# Refining a nanobody against a Trm112 family protein

A methionine, set between two prolines in a largely hydrophobic loop, marked the middle of the binding site on the target, a Trm112 family protein from Nitrosopumilales. Every structure and binding outcome here was a computed estimate, presumably reasonable but never measured.

Target sequence: MNKTMMGILACPIDKNYPLELYEIKEKNNVVSEGALFCSKCSRFYPIIEEIPIMLPDELRNKEQEIKFLTSNKKNLPEKIISMANPWHL

Starting nanobody: QVQLVETGGGLVQPGGSLRLSCTASGFTSDNFIEYWVRQAPGKGLEWLSGIDSDGSSTSYARSVKGRFTISRDNAKNTLYLQMNSLQPDDTAVYFCVKLDRDPVLGIALFYWGQGTQVTVSS

Computed backbone of the complex, before any changes:
Amino acid sequence: MNKTMMGILACPIDKNYPLELYEIKEKNNVVSEGALFCSKCSRFYPIIEEIPIMLPDELRNKEQEIKFLTSNKKNLPEKIISMANPWHL
Amino acid sequence: QVQLVETGGGLVQPGGSLRLSCTASGFTSDNFIEYWVRQAPGKGLEWLSGIDSDGSSTSYARSVKGRFTISRDNAKNTLYLQMNSLQPDDTAVYFCVKLDRDPVLGIALFYWGQGTQVTVSS
């Protein structure tokens, strides 16, 4: 994800802006793995292979996102890992 | 006056291939994300793949990784999904989805196509 996207990205559920960015990996000045967080509804949105997966809950894949959280437990804050919507560890 | 139009759906035999197209019109931003999403009969929506505006970054759901390829032609403003090794459980309505800046709100909104039917049956 190019960080300039942060200037337009809002929570797809409640339109809260701006979102918080948590970088896990950066490649060529692009976020290759990370998470976006909405402080209003406490939803997280994974960034995987440079693509932000900013989808409503009904489009999200719970199994893949639980694996994402498990793999990145040490690299993300507790408000995402343990307390975020729509699911957490 | 924004619009997304999917084409290329149809009936195909198991093991077959299809290429879906999604043509965007009325968008003026060069900074967006596009997705393919499907809905199988009696099931919820499933995200399949995403691509950035210059086509350099792609991501796939595990269910389609290695079988489906997302791409775009920026000159034609057209998004593609190449689907190979199709199986009966790939039967669904396929939607293109665009996350693009709303000119009034200044934030990105989701825009949806009408969907195209893909049926995999012998």
């Amino acid at each position: 994800m190019n960080k300039t996207m942060m200037g337009i990205l809002a929570c797809p559920i409640d339109k809260n802006y701006p979102l918080e960015l948590y970088e896990i990996k950066e490649k060529n000045n692009v976020v290759s793995e990370g998470a976006l967080f909405c402080s209003k509804c406490s939803r997280f949105y994974p960034i995987i292979e440079e693509i932000p997966i900013m989808l409503p809950d009904e489009l999200r894949n719970k199994e893949q996102e639980i694996k994402f959280l498990t793999s990145n437990k040490k690299n993300l804050p507790e408000k995402i890992i343990s307390m975020a919507n729509p699911w957490h560890l | 006056q924004v619009q997304l139009v999917e084409t290329g759906g149809g009936l195909v035999q198991p093991g077959g291939s299809l290429r879906l197209s999604c043509t965007a019109s009325g968008f003026t931003s060069d900074n967006f994300i596009e997705y393919w999403v499907r809905q199988a009969p009696g099931k919820g929506l499933e995200w399949l793949s995403g691509i950035d505006s210059d086509g350099s970054s792609t991501s796939y759901a595990r269910s389609v990784k290695g079988r489906f390829t997302i791409s775009r032609d920026n000159a034609k403003n057209t998004l593609y999904l190449q689907m190979n090794s199709l199986q009966p459980d790939d039967t669904a309505v396929y939607f293109c989805v665009k996350l693009d800046r709303d000119p009034v709100l200044g934030i990105a909104l989701f825009y949806w196509g009408q969907g195209t039917q893909v049926t995999v049956s012998s």

Residues were numbered sequentially along each chain, without an antibody numbering scheme.

In the starting model, the binder's CDR2 lay along target I48 to I51, CDR1 reached target M5, P52 and L55, and CDR3 covered a patch including target I8, P12 and the central M54. The binder's framework also took part, with V37, L45 and W112 surrounding target L59. This nanobody was the first working design, and every edit below was made to the binder.

## 1. S57→N and S59→F

The predicted direction of binding after S57→N and S59→F was downward. Both CDR2 serines had rested against target I51, with S57 hydrogen-bonding to target E50 and S59 to the backbone of target I48. The mutant could not be placed reliably. Phenylalanine has no hydroxyl to keep the backbone bond, although either edit could have caused the loss.

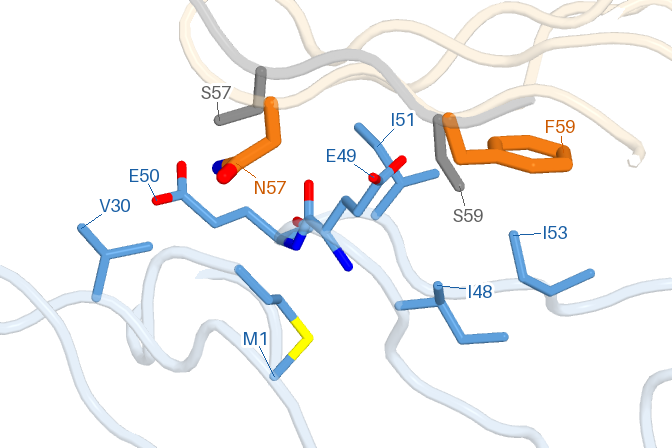
S57→N and S59→F laid onto the earlier pose near target I48, E50 and I51, with old side chains gray, new ones orange and target residues blue. Only one of the repeated predictions is pictured each time, with dashes for its possible hydrogen bonds; the text follows the consensus of the predictions, so the two can differ.

## 2. G106→L

Modelling placed G106→L below the working design. This CDR3 glycine had only grazed target G7 and I8, and the mutant had no dependable pose. Such light contact did not explain the loss, though the loop may have needed glycine's backbone freedom.

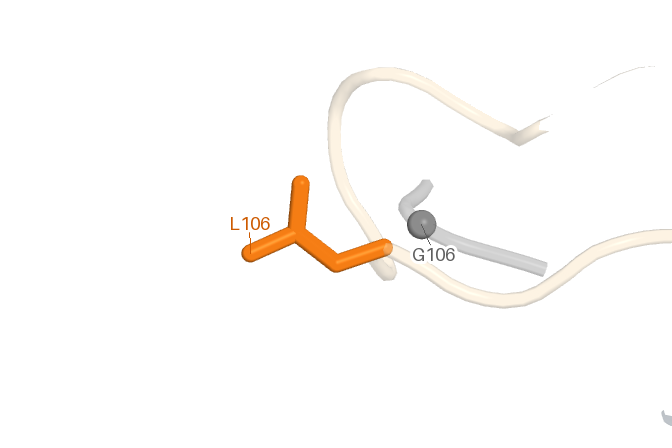
G106→L, with no target residue close enough to be drawn.

## 3. G50→E

With G50→E, the modelled association seemed to deteriorate. The CDR2 glycine had just brushed target I51, and the mutant's placement was uncertain. A long, charged side chain may have found neither room nor a partner beside that hydrophobic residue.

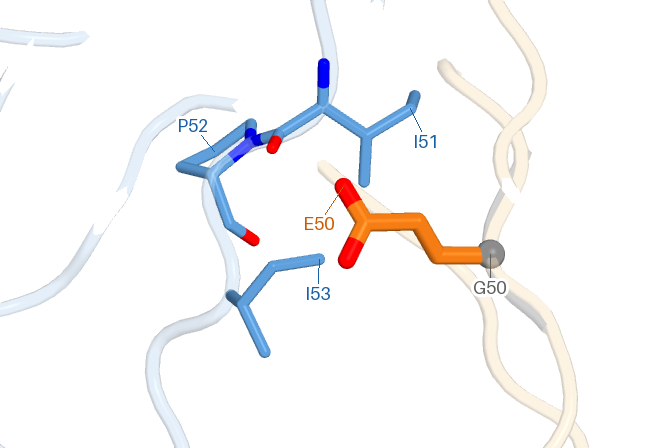
G50→E laid onto the earlier pose, beside target I51, P52 and I53.

## 4. S57→H and S59→R

Consider S57→H with S59→R, a pair that hurt predicted binding. It removed the hydroxyls that had bonded to target E50 and the I48 backbone, and no trustworthy complex emerged. Arginine might seem suited to the nearby target glutamates, but size and hydrogen-bond geometry perhaps mattered more than charge.

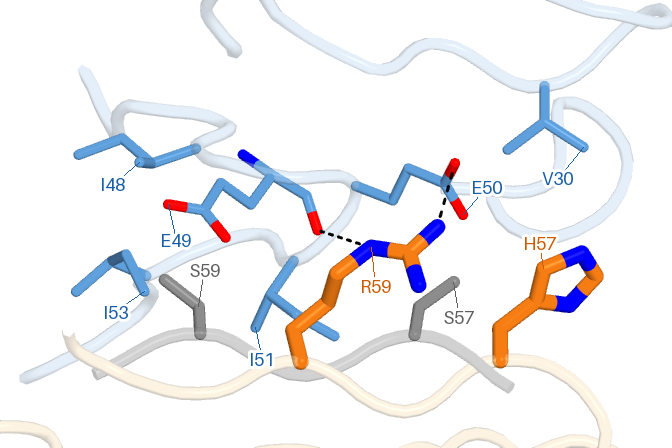
S57→H and S59→R near target I48, E49, E50 and I51.

## 5. G50→W and F110→D

Given G50→W and F110→D, affinity was expected to decrease. In CDR3, F110 had lain against target P12, L55 and P56, a nonpolar surface ill suited to aspartate. Tryptophan, like glutamate earlier, may have crowded the space beside target I51. The mutant's pose was unresolved and the two effects could not be separated. The starting nanobody remained the working design.

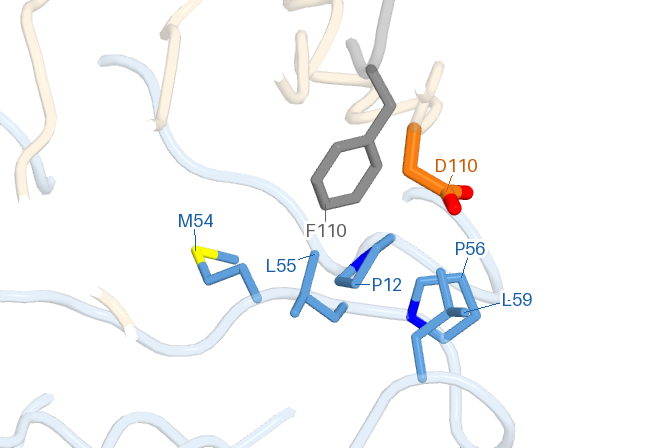
F110→D among target P12, M54, L55 and P56.

## 6. D52→N and F110→Y

Predicted binding after D52→N and F110→Y improved greatly. Tyrosine kept a ring against target P12, pressed on target M54 and hydrogen-bonded to its backbone. Binder Y35 gained a bond to the same backbone, and binder A108 met target I8. In CDR2, residue 52 only skimmed target I51 before and after.

A ring tipped with a hydroxyl suits a hydrophobic patch with exposed backbone, which made tyrosine the likelier contributor, though neither edit was tested alone. Both entered the working design.

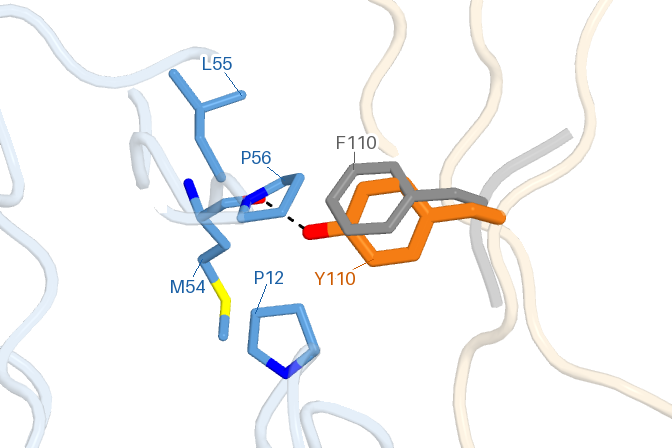
F110→Y beside target P12, M54, L55 and P56.

## 7. I33→M and I51→L

For I33→M and I51→L, the computed trend in binding was steeply downward. In CDR1, I33 had contacted target M5 and P52, while the binder's I51, in CDR2, had scarcely reached the target's I51. No reliable arrangement was found. Both edits preserved hydrophobicity, suggesting that isoleucine's branched shape mattered at one or both positions.

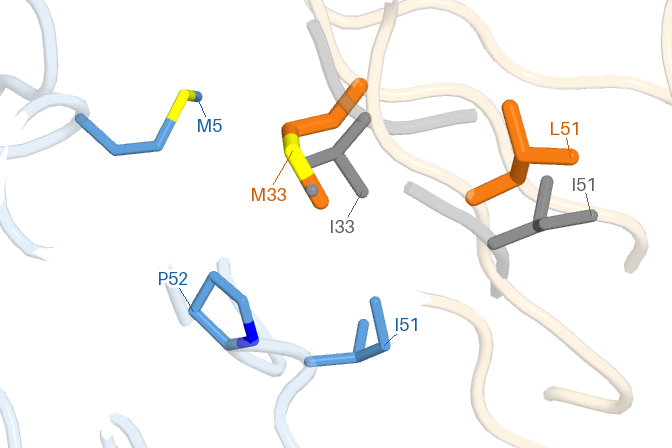
Binder edits I33→M and I51→L near target M5, I51 and P52.

## 8. T58→A and L109→D

The prediction put T58→A with L109→D above the working design. In CDR3, leucine had hardly touched target K15, whereas aspartate formed a salt bridge with it. Residue 58 in CDR2 stayed at the fringe of target E49 and I51, and binder S57 lost its packing against target I51. The new charge pair was a plausible cause of the gain, but was not isolated. Both edits were carried forward.

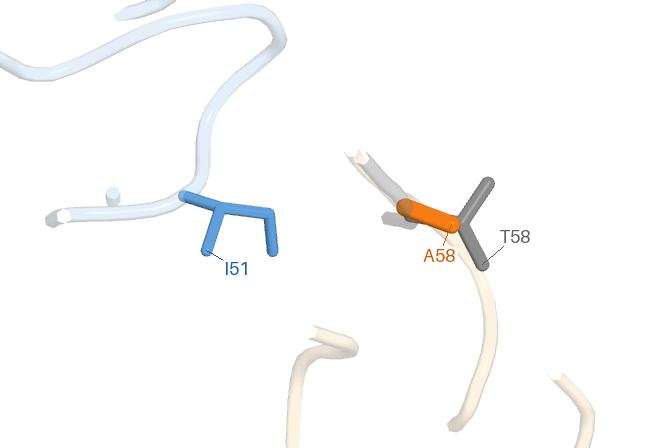
T58→A beside target I51.

## 9. R101→F

With R101→F, the modelled association appeared to improve. The CDR3 arginine had leaned on target I8, and phenylalanine extended that contact to target L9 and M54. A nonpolar ring probably matched this hydrophobic cluster better than a charged chain.

The surroundings also shifted. Binder N31 met target I8, binder S57 regained target I51, and the backbone of binder Y60 bonded to target E49, while binder I33, L99 and I107 lost contact with target M5, L9 and Y17, respectively. The edit joined the working design.

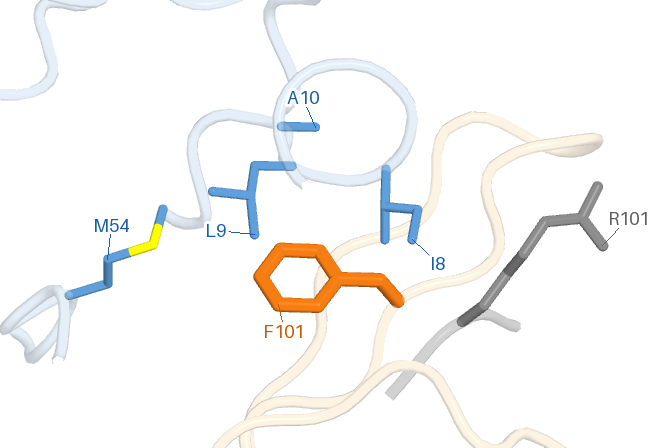
R101→F among target I8, L9, A10 and M54.

## 10. A108→G and Y110→R

Take A108→G with Y110→R, which badly hurt predicted binding. Alanine had nestled against target A10 and P12 and made a backbone hydrogen bond to target K15, which glycine merely brushed. Arginine kept contact with target P56 but lost tyrosine's hold on P12, M54 and L55, including the backbone bond. Together, the edits seemed to strip away much of CDR3's nonpolar fit.

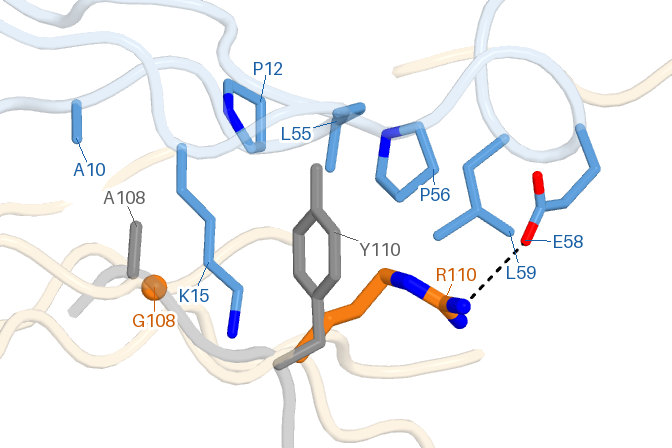
A108→G and Y110→R near target A10, P12, K15 and P56.

## 11. N31→V and A58→T

In the case of N31→V and A58→T, affinity was expected to fall sharply. Residue 31 in CDR1 moved from target I8 to M5, while the restored threonine stayed marginal to target E49 and I51. Leaving I8 may have mattered, or alanine may have helped indirectly, but these small contact changes did not explain so large a drop.

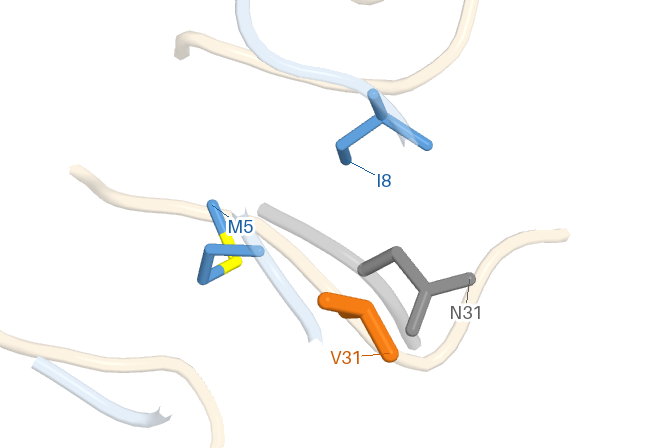
N31→V near target M5 and I8, with the old binder laid onto the new pose.

## 12. N31→F

Computed binding after N31→F remained comparable. Phenylalanine rested on target I8 as asparagine had, suggesting that this position could accept bulk without profiting from it. The working design kept N31.

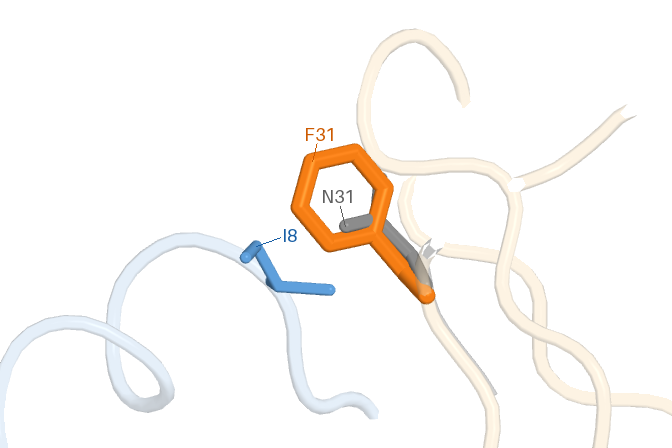
N31→F beside target I8.

## 13. S57→K and F101→K

After S57→K and F101→K, predicted binding headed far downward. Binder K57 formed a salt bridge with target E50 but lost contact with target I51. Binder K101 retained target I8 but gave up L9 and M54. Some peripheral contacts returned, while binder N31 and P103 left target I8 and binder L99 left target P12. The salt bridge apparently could not make up for the lost packing, though each edit's share was unknown.

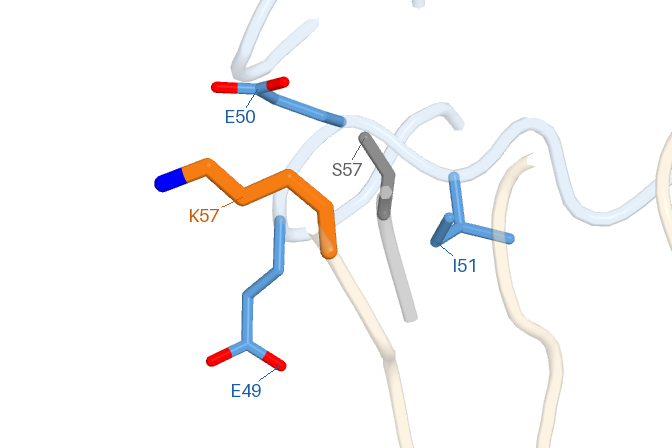
S57→K beside target E49, E50 and I51.

## 14. N31→D and L99→V

Modelling ranked N31→D with L99→V far below the working design. Binder N31 had touched target I8, and L99 in CDR3 had spanned target P12 and M54. The mutant found no convincing pose. Valine may have been too short to reach, or aspartate's charge unwelcome beside I8.

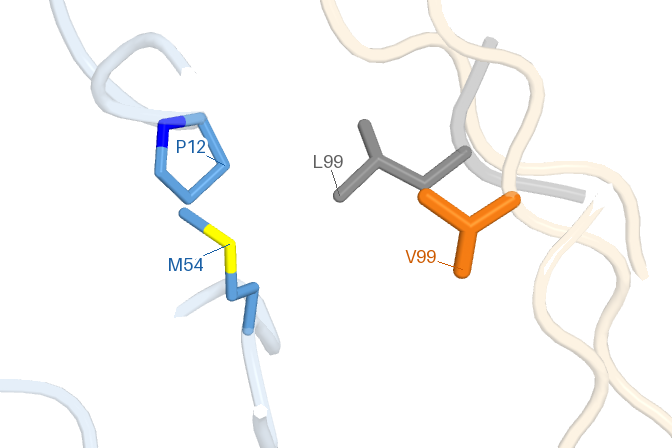
L99→V near target P12 and M54.

## 15. Y35→Q and A108→Y

With Y35→Q and A108→Y, the computed association seemed to deteriorate severely. In CDR1, Y35 had hydrogen-bonded to the backbone of target P52 and M54 while lying against L55, and A108 had fitted against target A10 and P12. No secure pose remained to inspect, but glutamine plausibly lacked tyrosine's rigid reach, and a ring at 108 may have been too large.

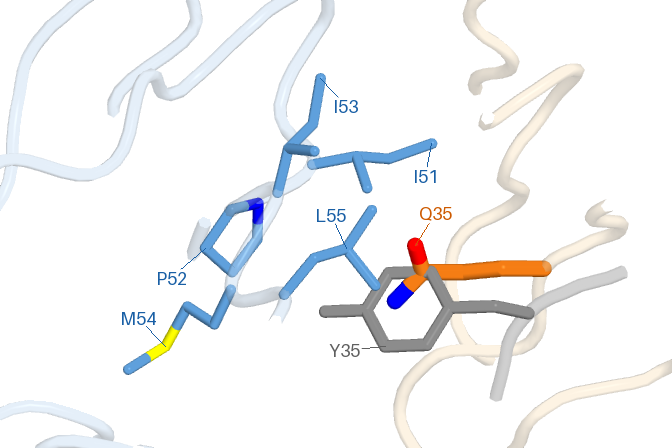
Y35→Q beside the target loop from I51 to L55.

## 16. Y35→W and D109→Q

Predicted binding after Y35→W and D109→Q deteriorated greatly, and the mutant's position was left in doubt. Tryptophan is aromatic but lacks the hydroxyl that had bonded to the backbone of target P52 and M54. Neutral glutamine could not preserve the salt bridge to target K15. Either change could have been responsible, and neither was kept.

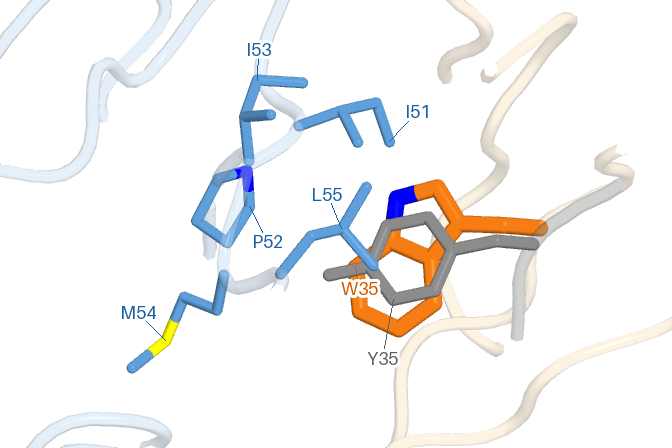
Y35→W near target P52, I53, M54 and L55.

## The final design

The best design carried D52→N, T58→A, R101→F, L109→D and F110→Y, from mutants 6, 8 and 9. It was predicted to bind far better than the start, with a confidently modelled interface.

Final sequence: QVQLVETGGGLVQPGGSLRLSCTASGFTSDNFIEYWVRQAPGKGLEWLSGINSDGSSASYARSVKGRFTISRDNAKNTLYLQMNSLQPDDTAVYFCVKLDFDPVLGIADYYWGQGTQVTVSS

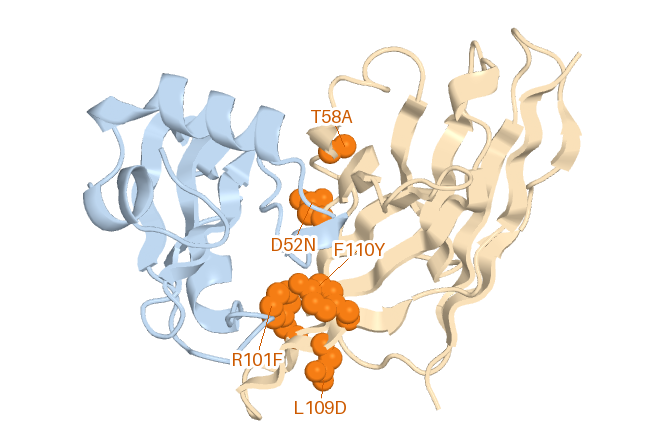
The whole final complex, with the target pale blue, the binder pale orange and side chains that differ from the start as orange spheres.

## What this target wanted from a binder

The predictions favored hydrophobic packing around target M54, combined with hydrogen bonds to that loop's backbone. Tyrosines at binder positions 35 and 110 supplied both. Binder F101, the only improvement traced to a single edit, covered target I8, L9 and M54, while binder L99 and the small A108 fitted against target P12.

Around this core, the favored design had an acidic residue at 109 facing target K15, small hydroxyl side chains at 57 and 59 along target I48 to I51, and isoleucine at 33 against target P52. The framework's hydrophobic contacts with target L59 and the salt bridge from binder K65 to target E49 persisted but were never tested.

The predictions disfavored large replacements for binder glycines 50 and 106. On the less direct evidence of paired edits, they also disfavored charge at 101 or 110, bulk at 57 and 59, and replacing Y35, and they gave little reason to trade hydrophobic fit for an extra salt bridge.